The target was a DSBA-like thioredoxin domain-containing protein from Chryseobacterium.

Target sequence, possibly a single domain: MSNFNFERNKDFLKAVEIIAIKHNVYLSEILTVAEKIEKKDRMDYDDFHQLHKVIGIPFGFYVPQNEIVEGLVTNEKFLSTIIEISKNDYSFAKLK

Starting nanobody binder, numbered sequentially along the chain: QVQLVESGGGLVQPGGSLRLSCVDSRSIVSIRRNNWYRQAPGKERELVAALSILGVTLYADSVKGRFTISRDNAKNTVYLQMRDLKPEDTAVYYCNLRSNSRYVPDPWGQGTQVTVSS

Computed backbone of the complex, before any changes:
Amino acid sequence: MSNFNFERNKDFLKAVEIIAIKHNVYLSEILTVAEKIEKKDRMDYDDFHQLHKVIGIPFGFYVPQNEIVEGLVTNEKFLSTIIEISKNDYSFAKLK
Amino acid sequence: QVQLVESGGGLVQPGGSLRLSCVDSRSIVSIRRNNWYRQAPGKERELVAALSILGVTLYADSVKGRFTISRDNAKNTVYLQMRDLKPEDTAVYYCNLRSNSRYVPDPWGQGTQVTVSS
Repeated sequence: MSNFNFERNKDFLKAVEIIAIKHNVYLSEILTVAEKIEKKDRMDYDDFHQLHKVIGIPFGFYVPQNEIVEGLVTNEKFLSTIIEISKNDYSFAKLK
Repeated sequence: QVQLVESGGGLVQPGGSLRLSCVDSRSIVSIRRNNWYRQAPGKERELVAALSILGVTLYADSVKGRFTISRDNAKNTVYLQMRDLKPEDTAVYYCNLRSNSRYVPDPWGQGTQVTVSS
């Protein structure tokens, strides 16, 4: 069971706000995926597909897909990756 | 639905300043992402400034250091303070209160004209 609470983590929420602005997507679309990951303490492939392929956030540029398939993207790794994506201005706009 | 009224536009000389206001009668400024867009003739509407619910600000590169977005929750108003205005800032400026969900309307104002001309 995860000890994370993304909805109360200001660093996470600010990073998601930045990503939503830069990619012109709705905040709820990201947060819905984040809630699923938080409850499992693991990003599964459906979460990755939704975030990367459907919403268009380039998560797979920061974490190899085999780590996602193997269940290695825990809440801690997901959080740090989202913060990293929010700081990178070039990776977001062209992947949809 | 939500009624937004922009004001404060006008004709100004290069180097001048204007403060745009966007008043929302439904008191939702504090719970929405506040955006200013602009559209020059023959161009696509572009995001100029954004202020998130948590207070994150982002600016287009062309206006960084010259424009400041802010809000006054007590007055239900979003501001865009524009300084050192240039002819390329000439456009209709629109405010928008971006919801968190695509299923909730994103209110727009009707726009205010800013003209920077010598």

All structures and effects on binding described here were computed, not measured.

## Trial 1

The binder's Arg33 to Tyr (CDR1) and Leu58 to Trp (CDR2) were tested together, and the modelled interface deteriorated. Both original side chains had rested against Ile21 on a target helix. The variant could not be placed reliably; the rings may have crowded that site, but neither was tested alone.

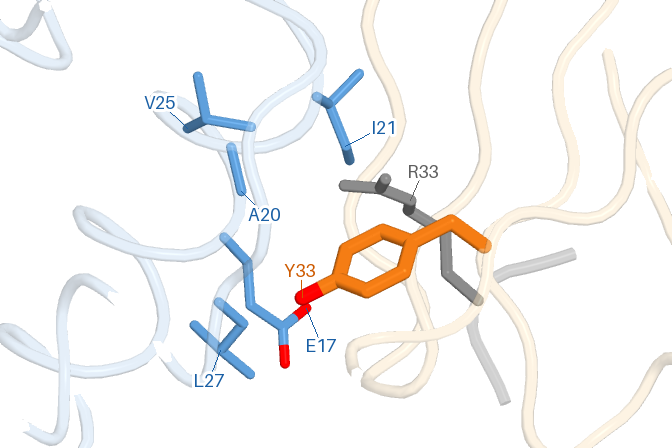
Arg33 to Tyr near target Glu17, Ala20 and Ile21, with the old side chain in gray, the new one in orange and target residues in blue. Throughout, dashed lines are the polar contacts of just the one model drawn; the text goes by what most predictions agree on, which may be fewer bonds.

## Trial 2

With Arg33 to Leu and, in CDR3, Arg98 to Ala, the modelled interface deteriorated relative to the starting design. Besides the contact of Arg33 with target Ile21, the pair put at stake a hydrogen bond from Arg98 to target Asn24 and its packing against Tyr26. Alanine is too short and nonpolar to reproduce these, a possible cause, although no dependable pose showed what was lost.

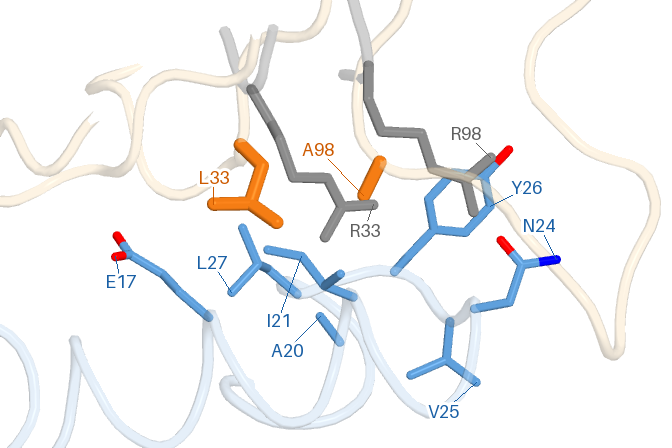
Arg33 to Leu and Arg98 to Ala, with target Ile21, Asn24 and Tyr26.

## Trial 3

Two CDR2 substitutions, Ala50 to Phe and Val56 to Arg, led the modelled interface to deteriorate. Ala50 had lain against target Ile21, and Val56 against Lys14 and Ile18. The new binding arrangement was uncertain. Phenylalanine may have been too large, or arginine poorly suited to a place beside a positively charged lysine.

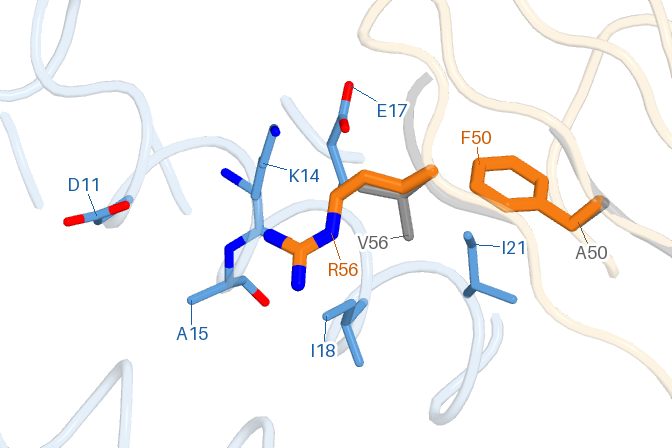
Ala50 to Phe and Val56 to Arg, overlaid on the earlier pose near target Lys14, Ile18 and Ile21.

## Trial 4

Ser99 to Trp, alone in CDR3, caused the modelled interface to deteriorate. The serine had only grazed target Tyr26, and the variant gave no trustworthy pose. The large indole may have disturbed the neighbouring binder residues that engaged the target more closely.

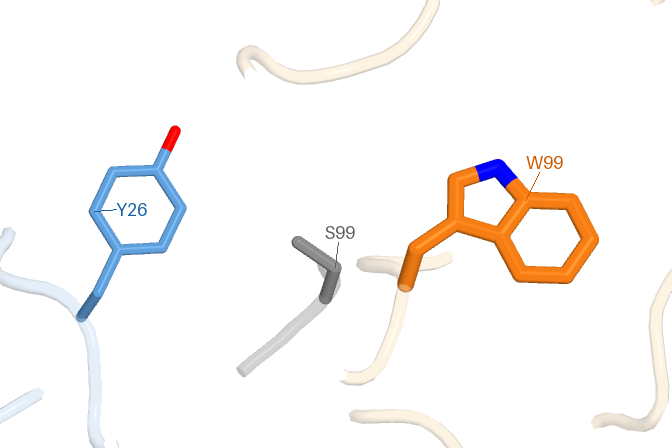
Ser99 to Trp, overlaid on the earlier pose beside target Tyr26.

## Trial 5

When Ile53 to Val in CDR2 was combined with Ser101 to Thr in CDR3, the modelled interface improved, and the variant became the best design so far. The backbone of Ile53 had hydrogen-bonded to target Glu17, whereas Val53 made only marginal contact. Thr101, like the serine, just brushed target Tyr26 and Ser28. These contacts did not explain the gain.

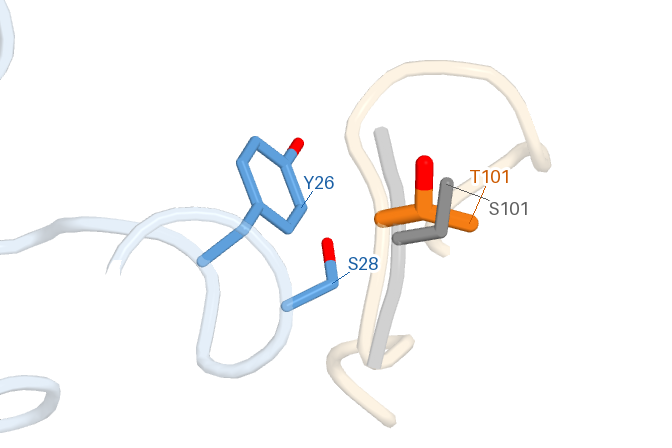
Ser101 to Thr beside target Tyr26 and Ser28.

## Trial 6

The single CDR3 substitution Asp106 to Gly made the modelled interface deteriorate sharply. The aspartate had hydrogen-bonded to Tyr26 in a target loop, and without it the binder could not be positioned with confidence. Glycine removes the carboxylate and loosens the backbone, and either effect could have mattered.

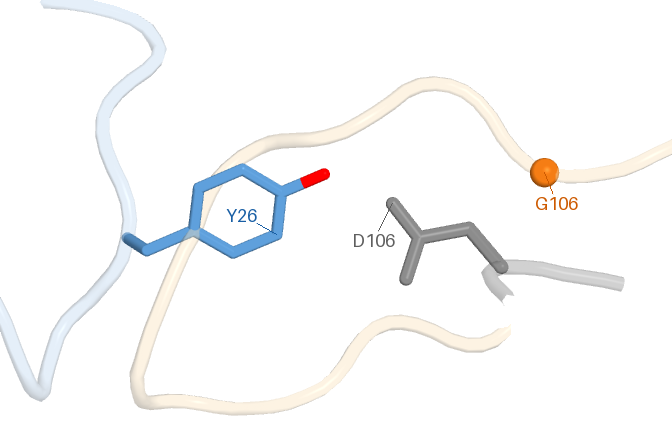
Asp106 to Gly, overlaid on the earlier pose beside target Tyr26.

## Trial 7

Arg32 to Tyr in CDR1, together with Arg98 to Lys, left the modelled interface essentially unchanged, and neither was kept. Binder position 32 had no consistent target contact with either residue. Lys98 still lay against target Tyr26 but lacked the arginine's hydrogen bond to Asn24, while the binder's Asp106 gained packing with Tyr26. The loss and gain may have offset each other.

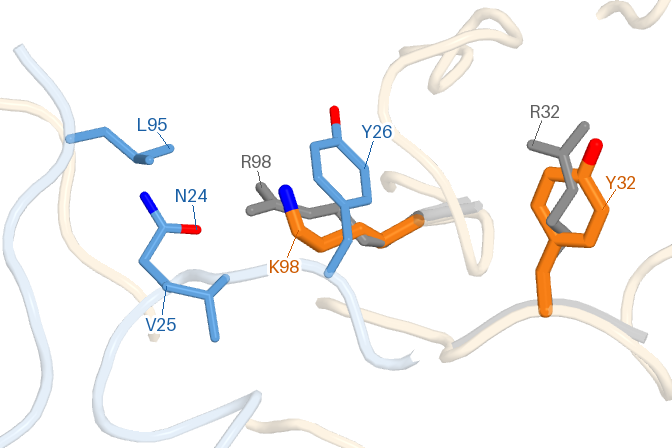
Arg32 to Tyr and Arg98 to Lys, with target Asn24, Val25 and Tyr26.

## Trial 8

After Val56 to Ser, the modelled interface deteriorated markedly. Valine had contacted target Lys14 and Ile18, and the variant had no reliable pose. This isolated substitution suggested that the site needed nonpolar bulk against the isoleucine and the lysine's hydrocarbon stem, which a small hydroxyl side chain could not supply.

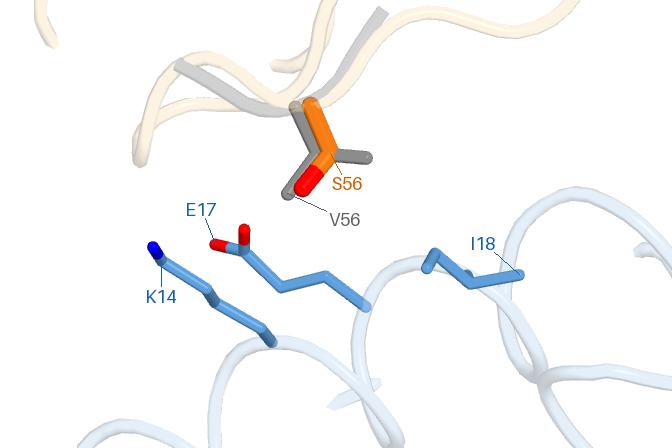
Val56 to Ser near target Lys14, Glu17 and Ile18.

## Trial 9

Pairing Arg33 to Pro with Tyr59 to Val in CDR2 improved the modelled interface, and both were carried forward. Pro33 gave up the arginine's contact with target Ile21, while Val59, like the tyrosine, only skimmed target Phe92. The contacts offered no reason for the improvement, but they indicated that packing from position 33 was dispensable in this combination.

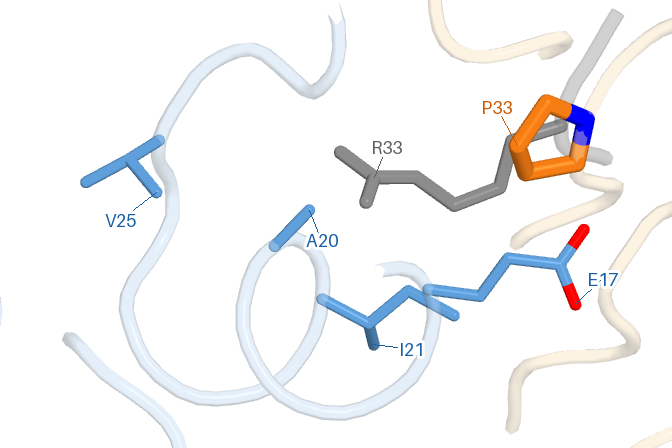
Arg33 to Pro near target Glu17, Ala20, Ile21 and Val25.

## Trial 10

Ser52 to Asn in CDR2 and Asn100 to Leu in CDR3 together made the modelled interface deteriorate greatly. Ser52 had nestled against target Glu17 and hydrogen-bonded to it. Asn100 had lain against target Leu27 and formed main-chain hydrogen bonds with Leu27 and Ser28. With no credible pose for the variant, disruption at either site remained possible.

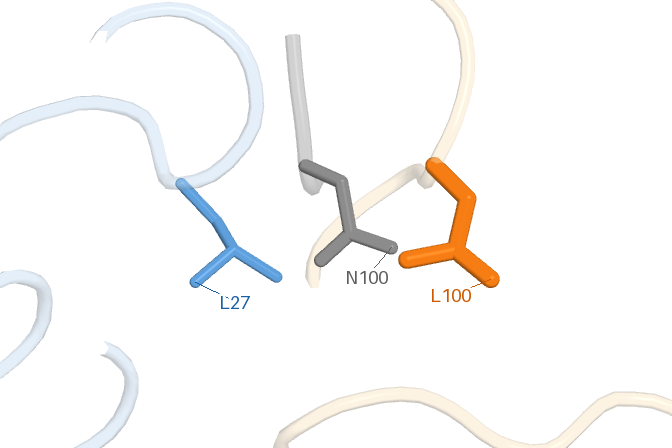
Asn100 to Leu, overlaid on the earlier pose beside target Leu27.

## Trial 11

Pro33 to Gln was tested alone, and the modelled interface improved, giving a new best design so far. Proline had made no lasting target contact, whereas glutamine reached target Ile21. Its flexible, uncharged side chain probably helped by restoring cover over this hydrophobic residue, although relief of proline's backbone constraint could also have contributed.

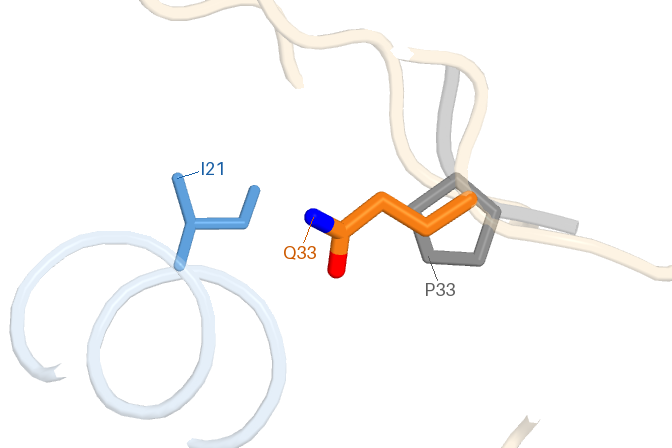
Pro33 to Gln beside target Ile21.

## Trial 12

The modelled interface deteriorated on combining Val59 to Tyr with Arg102 to Pro in CDR3. Tyr59 added only a glancing contact with target Phe92. Pro102 retained the arginine's packing against target Tyr26 but could not form its salt bridge with Glu29. Loss of that charge pair was the likelier cause, though it was not isolated.

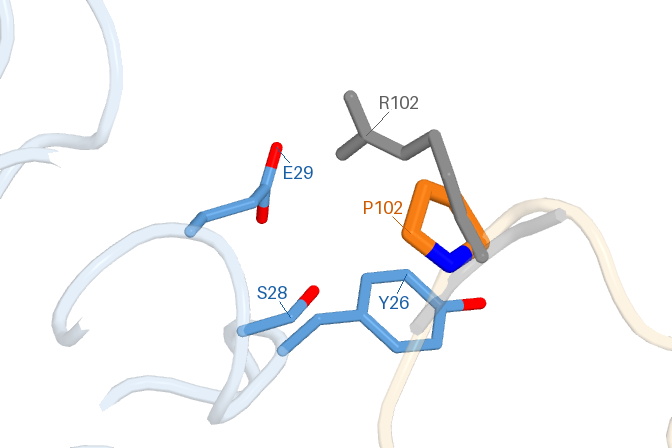
Arg102 to Pro near target Tyr26, Ser28 and Glu29.

## Trial 13

Ser52 to Asn was next paired with Arg102 to Ser, and the modelled interface deteriorated substantially. The original residues had engaged separate target glutamates, Ser52 through a hydrogen bond to Glu17 and Arg102 through a salt bridge to Glu29. No convincing pose emerged. Ser102 lacked the arginine's charge and reach, and Asn52 may have fitted poorly in the serine's space.

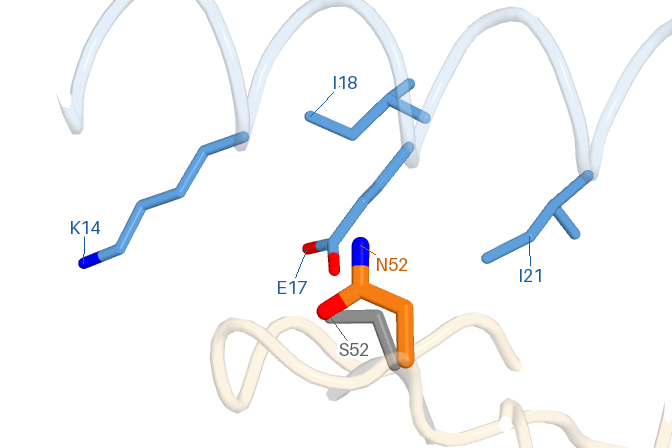
Ser52 to Asn, overlaid on the earlier pose near target Lys14, Glu17, Ile18 and Ile21.

## Trial 14

With Val59 to Tyr and Arg98 to Lys, the modelled interface improved, and both substitutions entered the best design so far. Tyr59 lightly touched target Phe92. Arg98 had hydrogen-bonded to the side chain and backbone of target Asn24; Lys98 kept a bond to Asn24, added one to the Val25 backbone and stayed against Tyr26. The lysine amine may have suited this loop better here, but its neutral showing in trial 7 suggested a dependence on context, and the share due to Tyr59 was unresolved.

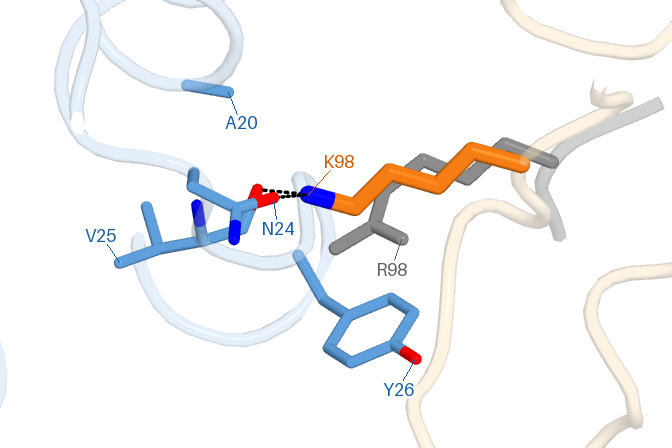
Arg98 to Lys beside target Asn24, Val25 and Tyr26.

## Trial 15

Introducing Ala50 to Tyr with Asn100 to Val caused the modelled interface to deteriorate steeply. Ala50 had contacted target Ile21, and Asn100 had bonded through its backbone to Leu27 and Ser28. The variant's placement was uncertain. As in trial 3, a ring at position 50 may have been too bulky, while the branched valine could have distorted CDR3.

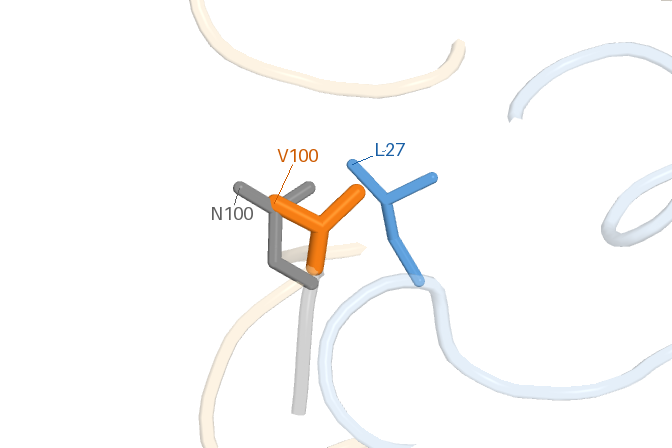
Asn100 to Val, overlaid on the earlier pose beside target Leu27.

## Trial 16

For the CDR2 pair Leu54 to Phe and Leu58 to Val, the modelled interface deteriorated severely. Phe54 kept contact with target Leu13 and Glu17, including the backbone hydrogen bond to Glu17, but lost Lys14. Leu58 had spanned target Ile18, Ile21, Lys22 and Phe92, whereas the shorter valine reached only Ile21 and Phe92. Both substitutions thus thinned the packing along the target helix, which plausibly explained the decline.

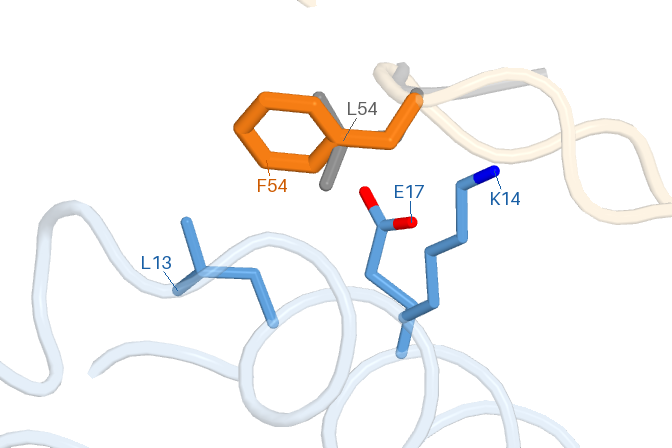
Leu54 to Phe near target Leu13, Lys14 and Glu17.

## Trial 17

Leu54 to Phe, this time with Asn100 to Gln, again made the modelled interface deteriorate sharply. Gln100 preserved the asparagine's contacts with target Leu27 and Ser28, while Phe54 once more lost Lys14. This recurrence suggested that the flat ring fitted the helix less well than leucine, although a cost from Gln100 could not be excluded.

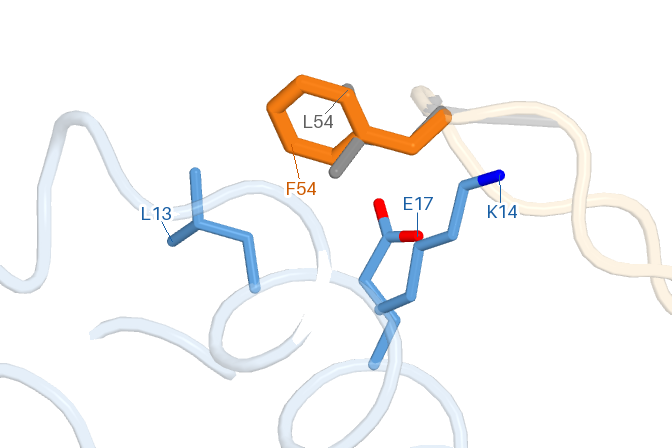
Leu54 to Phe with target Leu13, Lys14 and Glu17.

## Trial 18

Ser52 to Asn combined with Arg102 to Val produced a large deterioration of the modelled interface. The binder had no dependable pose, and valine could not replace the arginine's salt bridge to target Glu29. Every variant carrying Asn52 had fared much worse, pointing to a need for serine beside target Glu17, though that substitution was never tested alone.

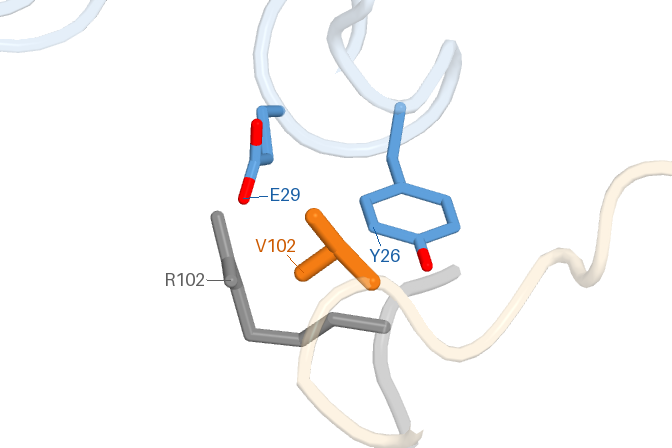
Arg102 to Val, overlaid on the earlier pose near target Tyr26 and Glu29.

## Final design and target preferences

The best design overall came from trial 14. It carried Arg33 to Gln, Ile53 to Val, Arg98 to Lys and Ser101 to Thr, with Tyr59 restored. Its modelled interface was greatly improved over the start and was predicted with moderate confidence.

Final binder sequence: QVQLVESGGGLVQPGGSLRLSCVDSRSIVSIRQNNWYRQAPGKERELVAALSVLGVTLYADSVKGRFTISRDNAKNTVYLQMRDLKPEDTAVYYCNLKSNTRYVPDPWGQGTQVTVSS

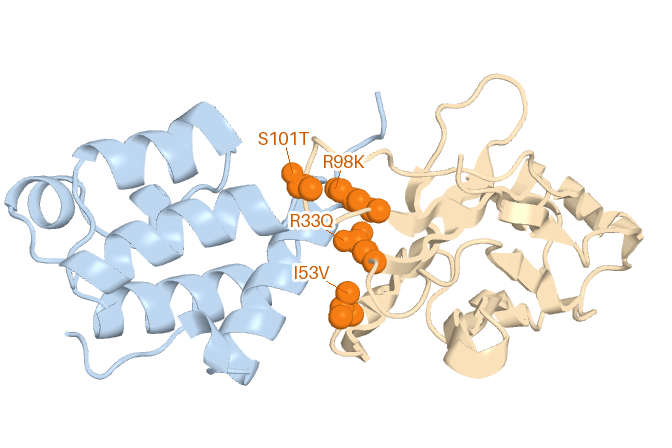
The whole final complex, with the target in pale blue, the binder in pale orange and side chains that differ from the start as orange spheres.

Along the target helix from Leu13 to Lys22, the predictions favored aliphatic binder side chains of closely matched size: Ala50, Leu54, Val56 and Leu58, with Gln33 also covering target Ile21. Target Glu17 was met by the small hydroxyl of Ser52 and the backbone of binder residues 53 and 54. Framework residues added packing, Leu47 against target Phe92 and Tyr37, Arg45 and Trp108 against target Leu95, but were never varied.

From target Asn24 to Glu29, the predictions favored polar partners in CDR3: a long, basic donor at 98 for Asn24 and Val25, Asp106 for Tyr26, Asn100 with its backbone bonded to Leu27 and Ser28, and Arg102 for Glu29.

The clearest substitutions to avoid, each tested alone, were serine at binder position 56, glycine at 106 and tryptophan at 99. On the weaker evidence of paired substitutions, the predictions also disfavored aromatic rings at 50, 54 or 58, a shorter side chain at 58, asparagine at 52, replacement of Asn100, and loss of the positive charge at 98 or 102.